# Fitting a nanobody to a surface that is both oily and charged

How does a binder cover exposed hydrocarbon without stranding the charges beside it? That is the problem posed by our target, a DUF559 domain-containing protein from Pseudonocardiaceae. Its largely helical site mixes leucine, alanine and proline with arginine and glutamate. Burying the first group is generally favorable, while burying the second costs energy unless new partners replace the lost water.

The target sequence: MVDACRRLSRRIRLTTAHWNVTLASADGVIIGRPDAWYDDVGLAWEIDSRAFHYGPRDYERTLARNSRYAAAGILVVQTLPARLRDNPEAVAAELEKAHRAAAARPRPPVRIVEGS

The starting nanobody: QVQLVETGGGLVQTGGSLRLSCKASGRTDDILAMGWFRQAPGKERDFVAKIFVLFDSITYADSVKGRFTISRDNASNMVYLLMNNLKPEDTAVYYCAAVVILTGSLNNAENYDYWGQGTQVTVSS

Numbering runs sequentially along each chain, without an antibody numbering scheme. Every complex here is a model, and every binding outcome is a prediction rather than a measurement.

At the start, the binder's CDR2 sets F52, L54 and F55 against a patch around the target's L8 and P88. The target's R11 meets D30 and L32 from CDR1, and I101 and L102 from CDR3. The target's E89 forms a salt bridge with the binder's K50 and touches its L102 and L106.

Each round applies swaps to the reference, meaning the best design so far.

## Round 1: D29S and L102S

What happens with serine at both 29 in CDR1 and 102 in CDR3? The modelled interaction gets much weaker, and the starting design remains the reference.

D29 only grazes the target's R7, whereas L102 makes a backbone-to-backbone hydrogen bond with the target's R11 and lies against its E89. The variant has no reliable pose to inspect. Losing leucine's nonpolar bulk is a plausible cause, but the swaps come together.

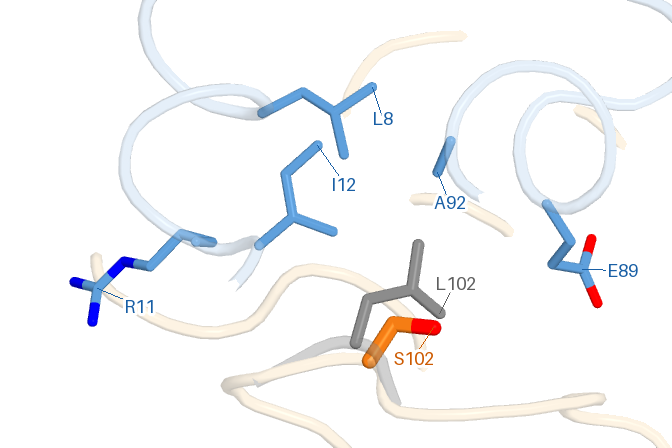
L102S laid onto the earlier pose, with the old side chain in gray, the new in orange, and the target's L8, R11, I12, E89 and A92 in blue. Here and below, any dashes link polar atoms that lie close in one sampled model; the text counts only contacts that most of the models share.

## Round 2: V53I and V100W

Do larger side chains suit 53 in CDR2 and 100 in CDR3? The pair is predicted to strengthen binding, and both swaps enter the reference.

Position 53 has no lasting target contact as valine or isoleucine, and tryptophan at 100 merely brushes the target's R11, as valine does. Elsewhere, the binder's L32 now reaches the target's L8. The loops may settle differently, but neither swap can take the credit alone.

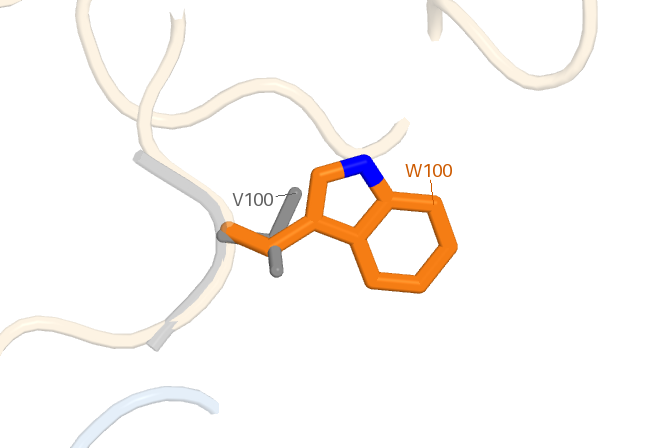
V100W, with no target residue close enough to be drawn.

## Round 3: S57V and L106F

What about valine at 57 in CDR2 with phenylalanine at 106 in CDR3? Predicted binding falls sharply, so neither is kept.

In the reference, S57 rests on the target's P88 and hydrogen-bonds to the backbone of its R85. L106 lies against the target's E89 and bonds to it through the backbone. No dependable pose emerges for the variant. Valine lacks serine's hydroxyl and phenylalanine needs more room, so either could be responsible.

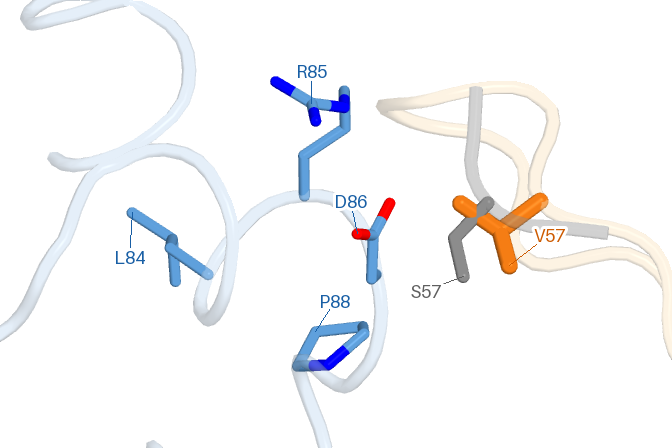
S57V beside the target's L84, R85, D86 and P88.

## Round 4: L102E and G104H

How does CDR3 take to glutamate at 102 and histidine at 104? The modelled interaction becomes far weaker, and the reference stands.

L102 sits against the target's E89 and G104 just skims it, but the variant cannot be placed with confidence. Glutamate would bring one negative charge close to another, while histidine would restrict a flexible point in the loop. Both may contribute.

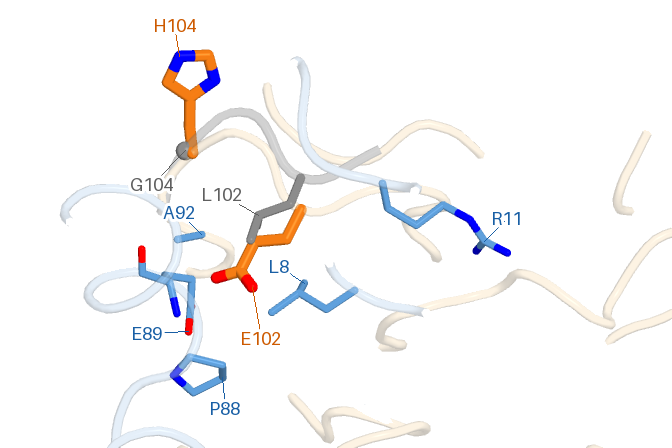
L102E and G104H laid onto the earlier pose, near the target's L8, R11, P88, E89 and A92.

## Round 5: I31P and L102F

Suppose 31 in CDR1 becomes proline and 102 becomes phenylalanine: what follows? The modelled interaction gets stronger, and this variant becomes the reference.

F102 keeps the backbone bond to the target's R11 and the contact with E89, and adds the target's I12, A92 and A93. A broad ring seems well suited to those nonpolar side chains. P31 lightly touches the target's R11, where I31 has no steady contact, and may stiffen CDR1, so the credit stays with the pair.

The gain comes even though the binder's D30 loses its salt bridge and packing with the target's R11, and its L32 leaves the target's L8.

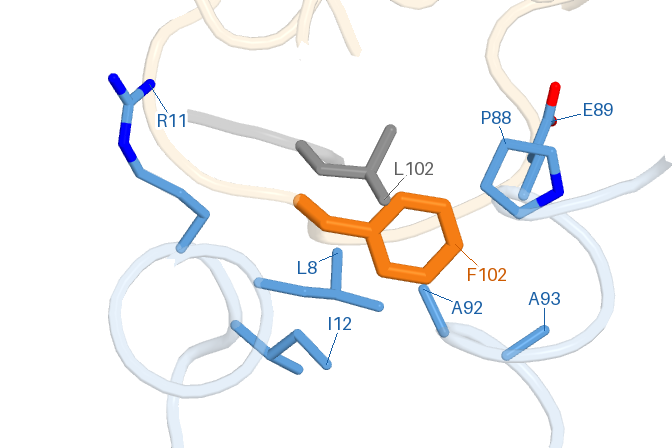
L102F among the target's L8, R11, I12, P88, E89, A92 and A93.

## Round 6: G104V

What does valine do in place of glycine at 104 in CDR3? This single swap is predicted to weaken binding greatly and is discarded.

Both residues only skim the target's E89, so the contacts offer no explanation. Glycine can adopt backbone angles that other residues find costly, and the loop may need that freedom. This reading also fits the histidine in round 4.

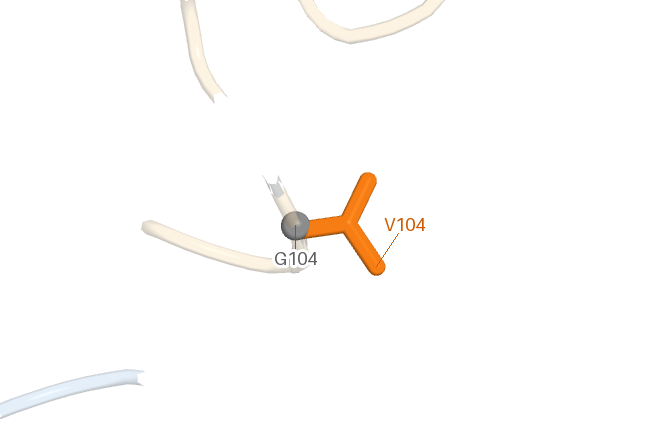
G104V, with no target residue near enough to appear.

## Round 7: W100L and I101R

Where do leucine at 100 and arginine at 101 take CDR3? They lead to weaker predicted binding, and the reference is unchanged.

Position 100, which by now makes a backbone hydrogen bond to the target's R11, keeps it as leucine. R101 lies against the target's R11 and R13, just as I101 does. A positive charge beside those arginines probably brings repulsion, although this round cannot separate that from losing tryptophan.

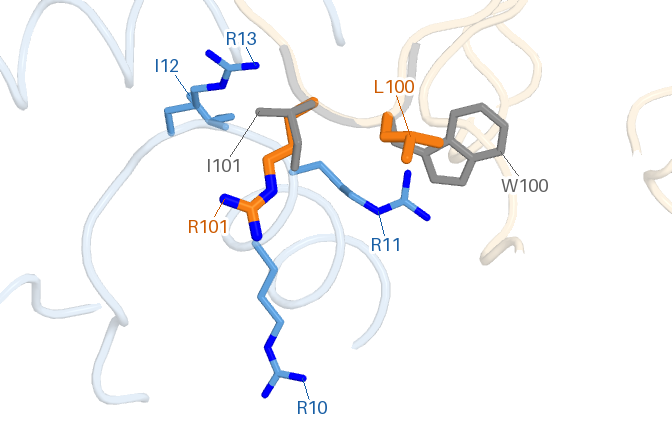
I101R and W100L near the target's R10, R11, I12 and R13.

## Round 8: L32N and F52M

Can asparagine serve at 32 in CDR1, with methionine at 52 in CDR2? The pair greatly weakens the modelled interaction and is set aside.

In the reference, L32 leans on the target's R11, and F52 spans its L8, P88 and E89. The variant finds no convincing pose. Asparagine is a poorer match for arginine's hydrocarbon stem, and methionine trades a rigid ring for a flexible chain, so both anchors may suffer.

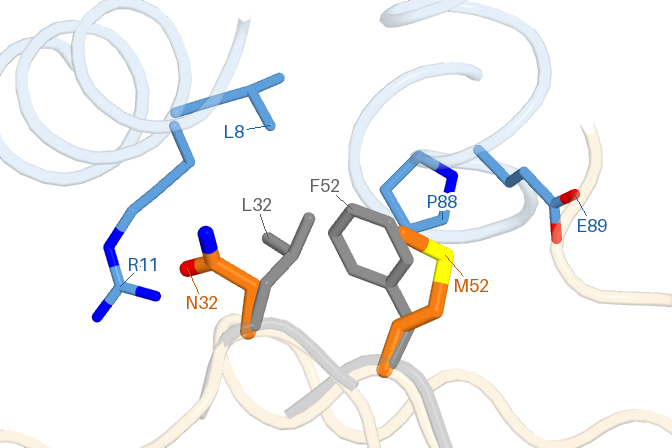
F52M and L32N laid onto the earlier pose, by the target's L8, R11, P88 and E89.

## Round 9: D30A

What is the effect of trimming aspartate 30 in CDR1 to alanine? Predicted binding is essentially unchanged, and the reference keeps D30.

Having lost its salt bridge in round 5, D30 holds the target's R11 through a backbone hydrogen bond. Alanine makes the same bond, which probably explains why the charge is dispensable.

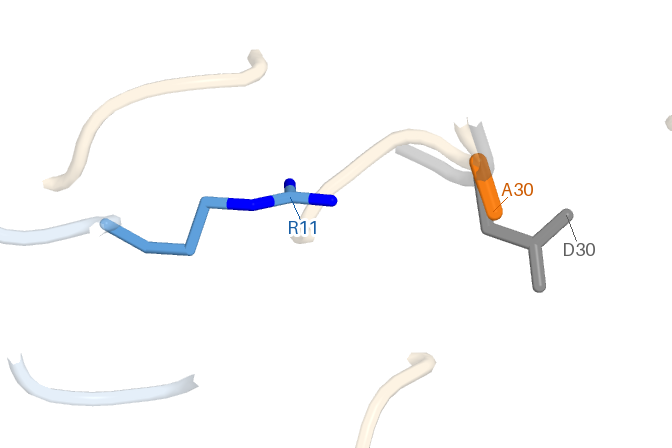
D30A next to the target's R11.

## Round 10: I101T and F102L

How does CDR3 fare with threonine at 101 and leucine back at 102? The modelled interaction gets weaker, so I101 and F102 stay.

T101 only brushes the target's R11 and R13, where isoleucine sits snugly. L102 retains the backbone bond to the target's R11 and touches its I12 and E89, but falls short of A92 and A93. The binder's S57 regains a hydrogen bond to the backbone of the target's R85, which apparently cannot offset the thinner packing at 101 and 102.

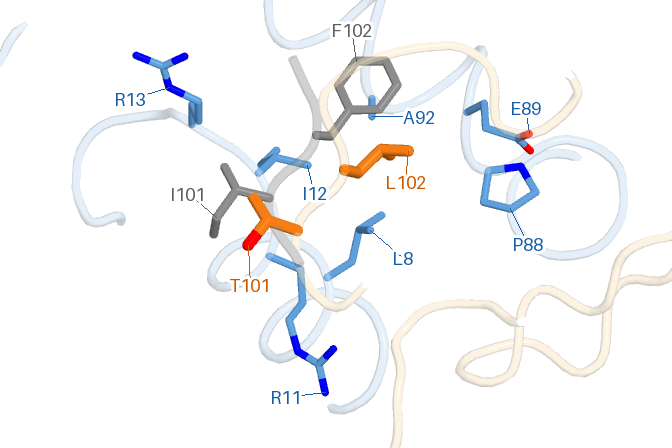
F102L and I101T with the target's L8, R11, I12, R13, P88, E89 and A92.

## Round 11: L106F

What does phenylalanine at 106 in CDR3 do on its own? It is predicted to strengthen binding, and it joins the reference.

Like leucine, F106 lies against the target's E89 and bonds to it through the backbone. The ring may cover the glutamate's stem more fully, and a salt bridge also appears between the binder's D29 and the target's R11. S57V now looks the likelier cause of the loss in round 3, though the reference has changed since then.

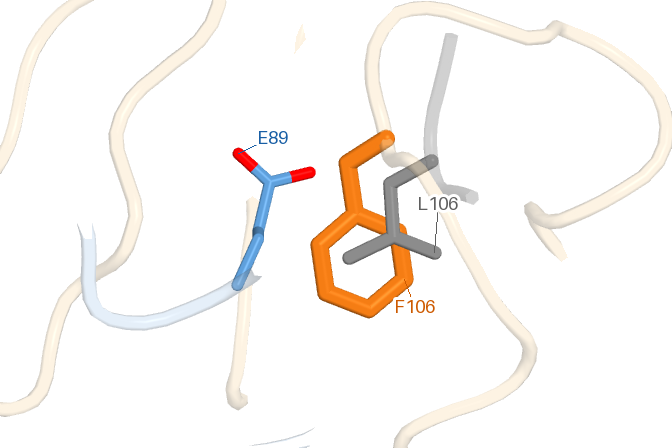
L106F beside the target's E89.

## Round 12: D29G

What if aspartate 29 in CDR1 becomes glycine? The modelled interaction holds about level, and the reference retains D29.

The salt bridge to the target's R11 disappears, and glycine makes no steady contact in its place. The bridge therefore seems to add little, perhaps because water competes for both charges. This also points toward L102S as the more damaging swap in round 1.

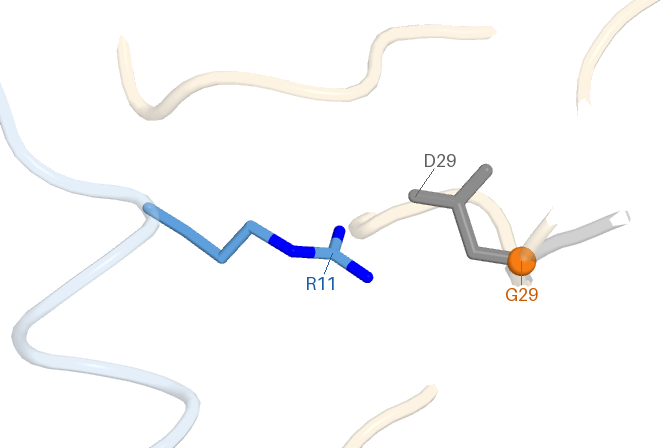
D29G near the target's R11.

## Round 13: F52L

Is leucine interchangeable with phenylalanine at 52 in CDR2? Predicted binding drops steeply, so F52 remains.

Leucine still touches the target's P88 and E89 but no longer reaches its L8. The binder's S57 also slips off the target's P88, and the D29 salt bridge is lost. Together with the methionine in round 8, this suggests that the position needs a ring's reach and shape, beyond simply being hydrophobic.

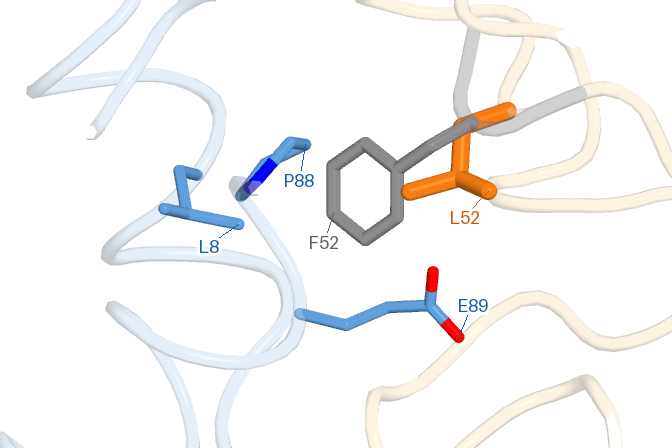
F52L with the target's L8, P88 and E89.

## Round 14: L32V and K50N

What comes of valine at 32 in CDR1 and asparagine at 50 in CDR2? The modelled interaction is much weaker, and both are dropped.

In the reference, L32 rests on the target's R11, and K50 forms a salt bridge with its E89. The variant yields no trustworthy pose. Valine may be too short to reach the arginine, and asparagine leaves the glutamate without its countercharge, but their effects cannot be separated.

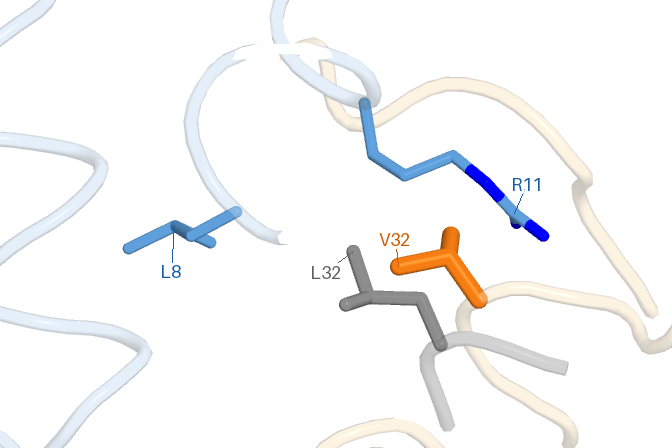
L32V near the target's L8 and R11.

## Round 15: W100L

How does leucine at 100 in CDR3 behave by itself? It makes no clear difference to predicted binding, and W100 stays in the reference.

The backbone hydrogen bond to the target's R11 survives, while the binder's D29 loses its salt bridge. The indole ring thus seems unnecessary. That makes I101R the likelier liability in round 7, allowing for the different reference.

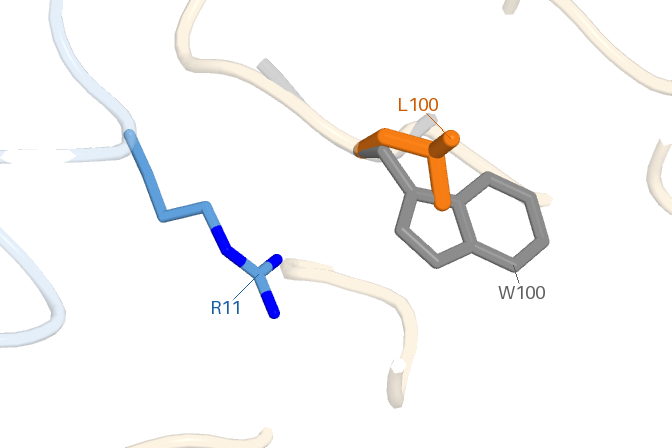
W100L beside the target's R11.

## What this target wants from a binder

The best design is the one from round 11, carrying I31P, V53I, V100W, L102F and L106F. Its predicted binding is far stronger than that of the start, although the modelled interface is only moderately confident.

Its sequence: QVQLVETGGGLVQTGGSLRLSCKASGRTDDPLAMGWFRQAPGKERDFVAKIFILFDSITYADSVKGRFTISRDNASNMVYLLMNNLKPEDTAVYYCAAVWIFTGSFNNAENYDYWGQGTQVTVSS

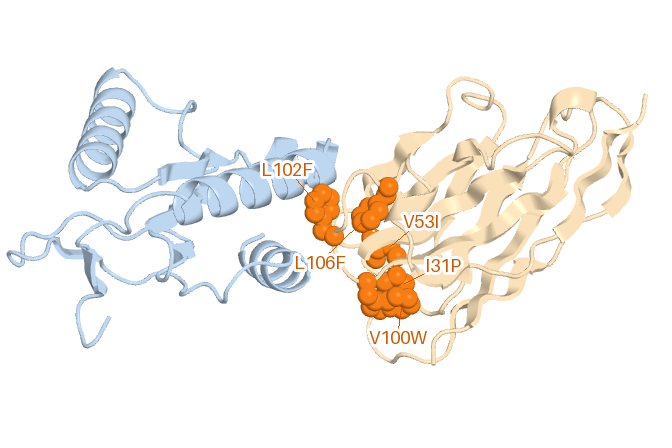
The whole final complex, with the target in pale blue, the binder in pale orange and the side chains that differ from the start as orange spheres.

The predictions favor aromatic rings at three binder positions: F52 across the target's L8, P88 and E89, F106 against E89, and F102 reaching I12, A92 and A93. The first two are supported by single swaps, while F102 is supported only by paired ones. The binder's L54 and F55 cover the neighboring patch around the target's L8 but are never varied.

Around the target's R11, the models favor hydrophobic packing from the binder's L32 and I101, again on paired evidence, and show backbone hydrogen bonds from positions 30, 100 and 102. The acids at 29 and 30 are each dispensable, and 100 accepts leucine or tryptophan. The binder's K50, opposite the target's E89, and its small S57, by the target's P88, appear worth keeping, though neither is tested alone.

The predictions argue most clearly against replacing the binder's F52 with leucine or its G104 with valine. More tentatively, they disfavor small polar residues at 101 and 102, a positive charge beside the target's R11 and R13, and a negative charge beside its E89.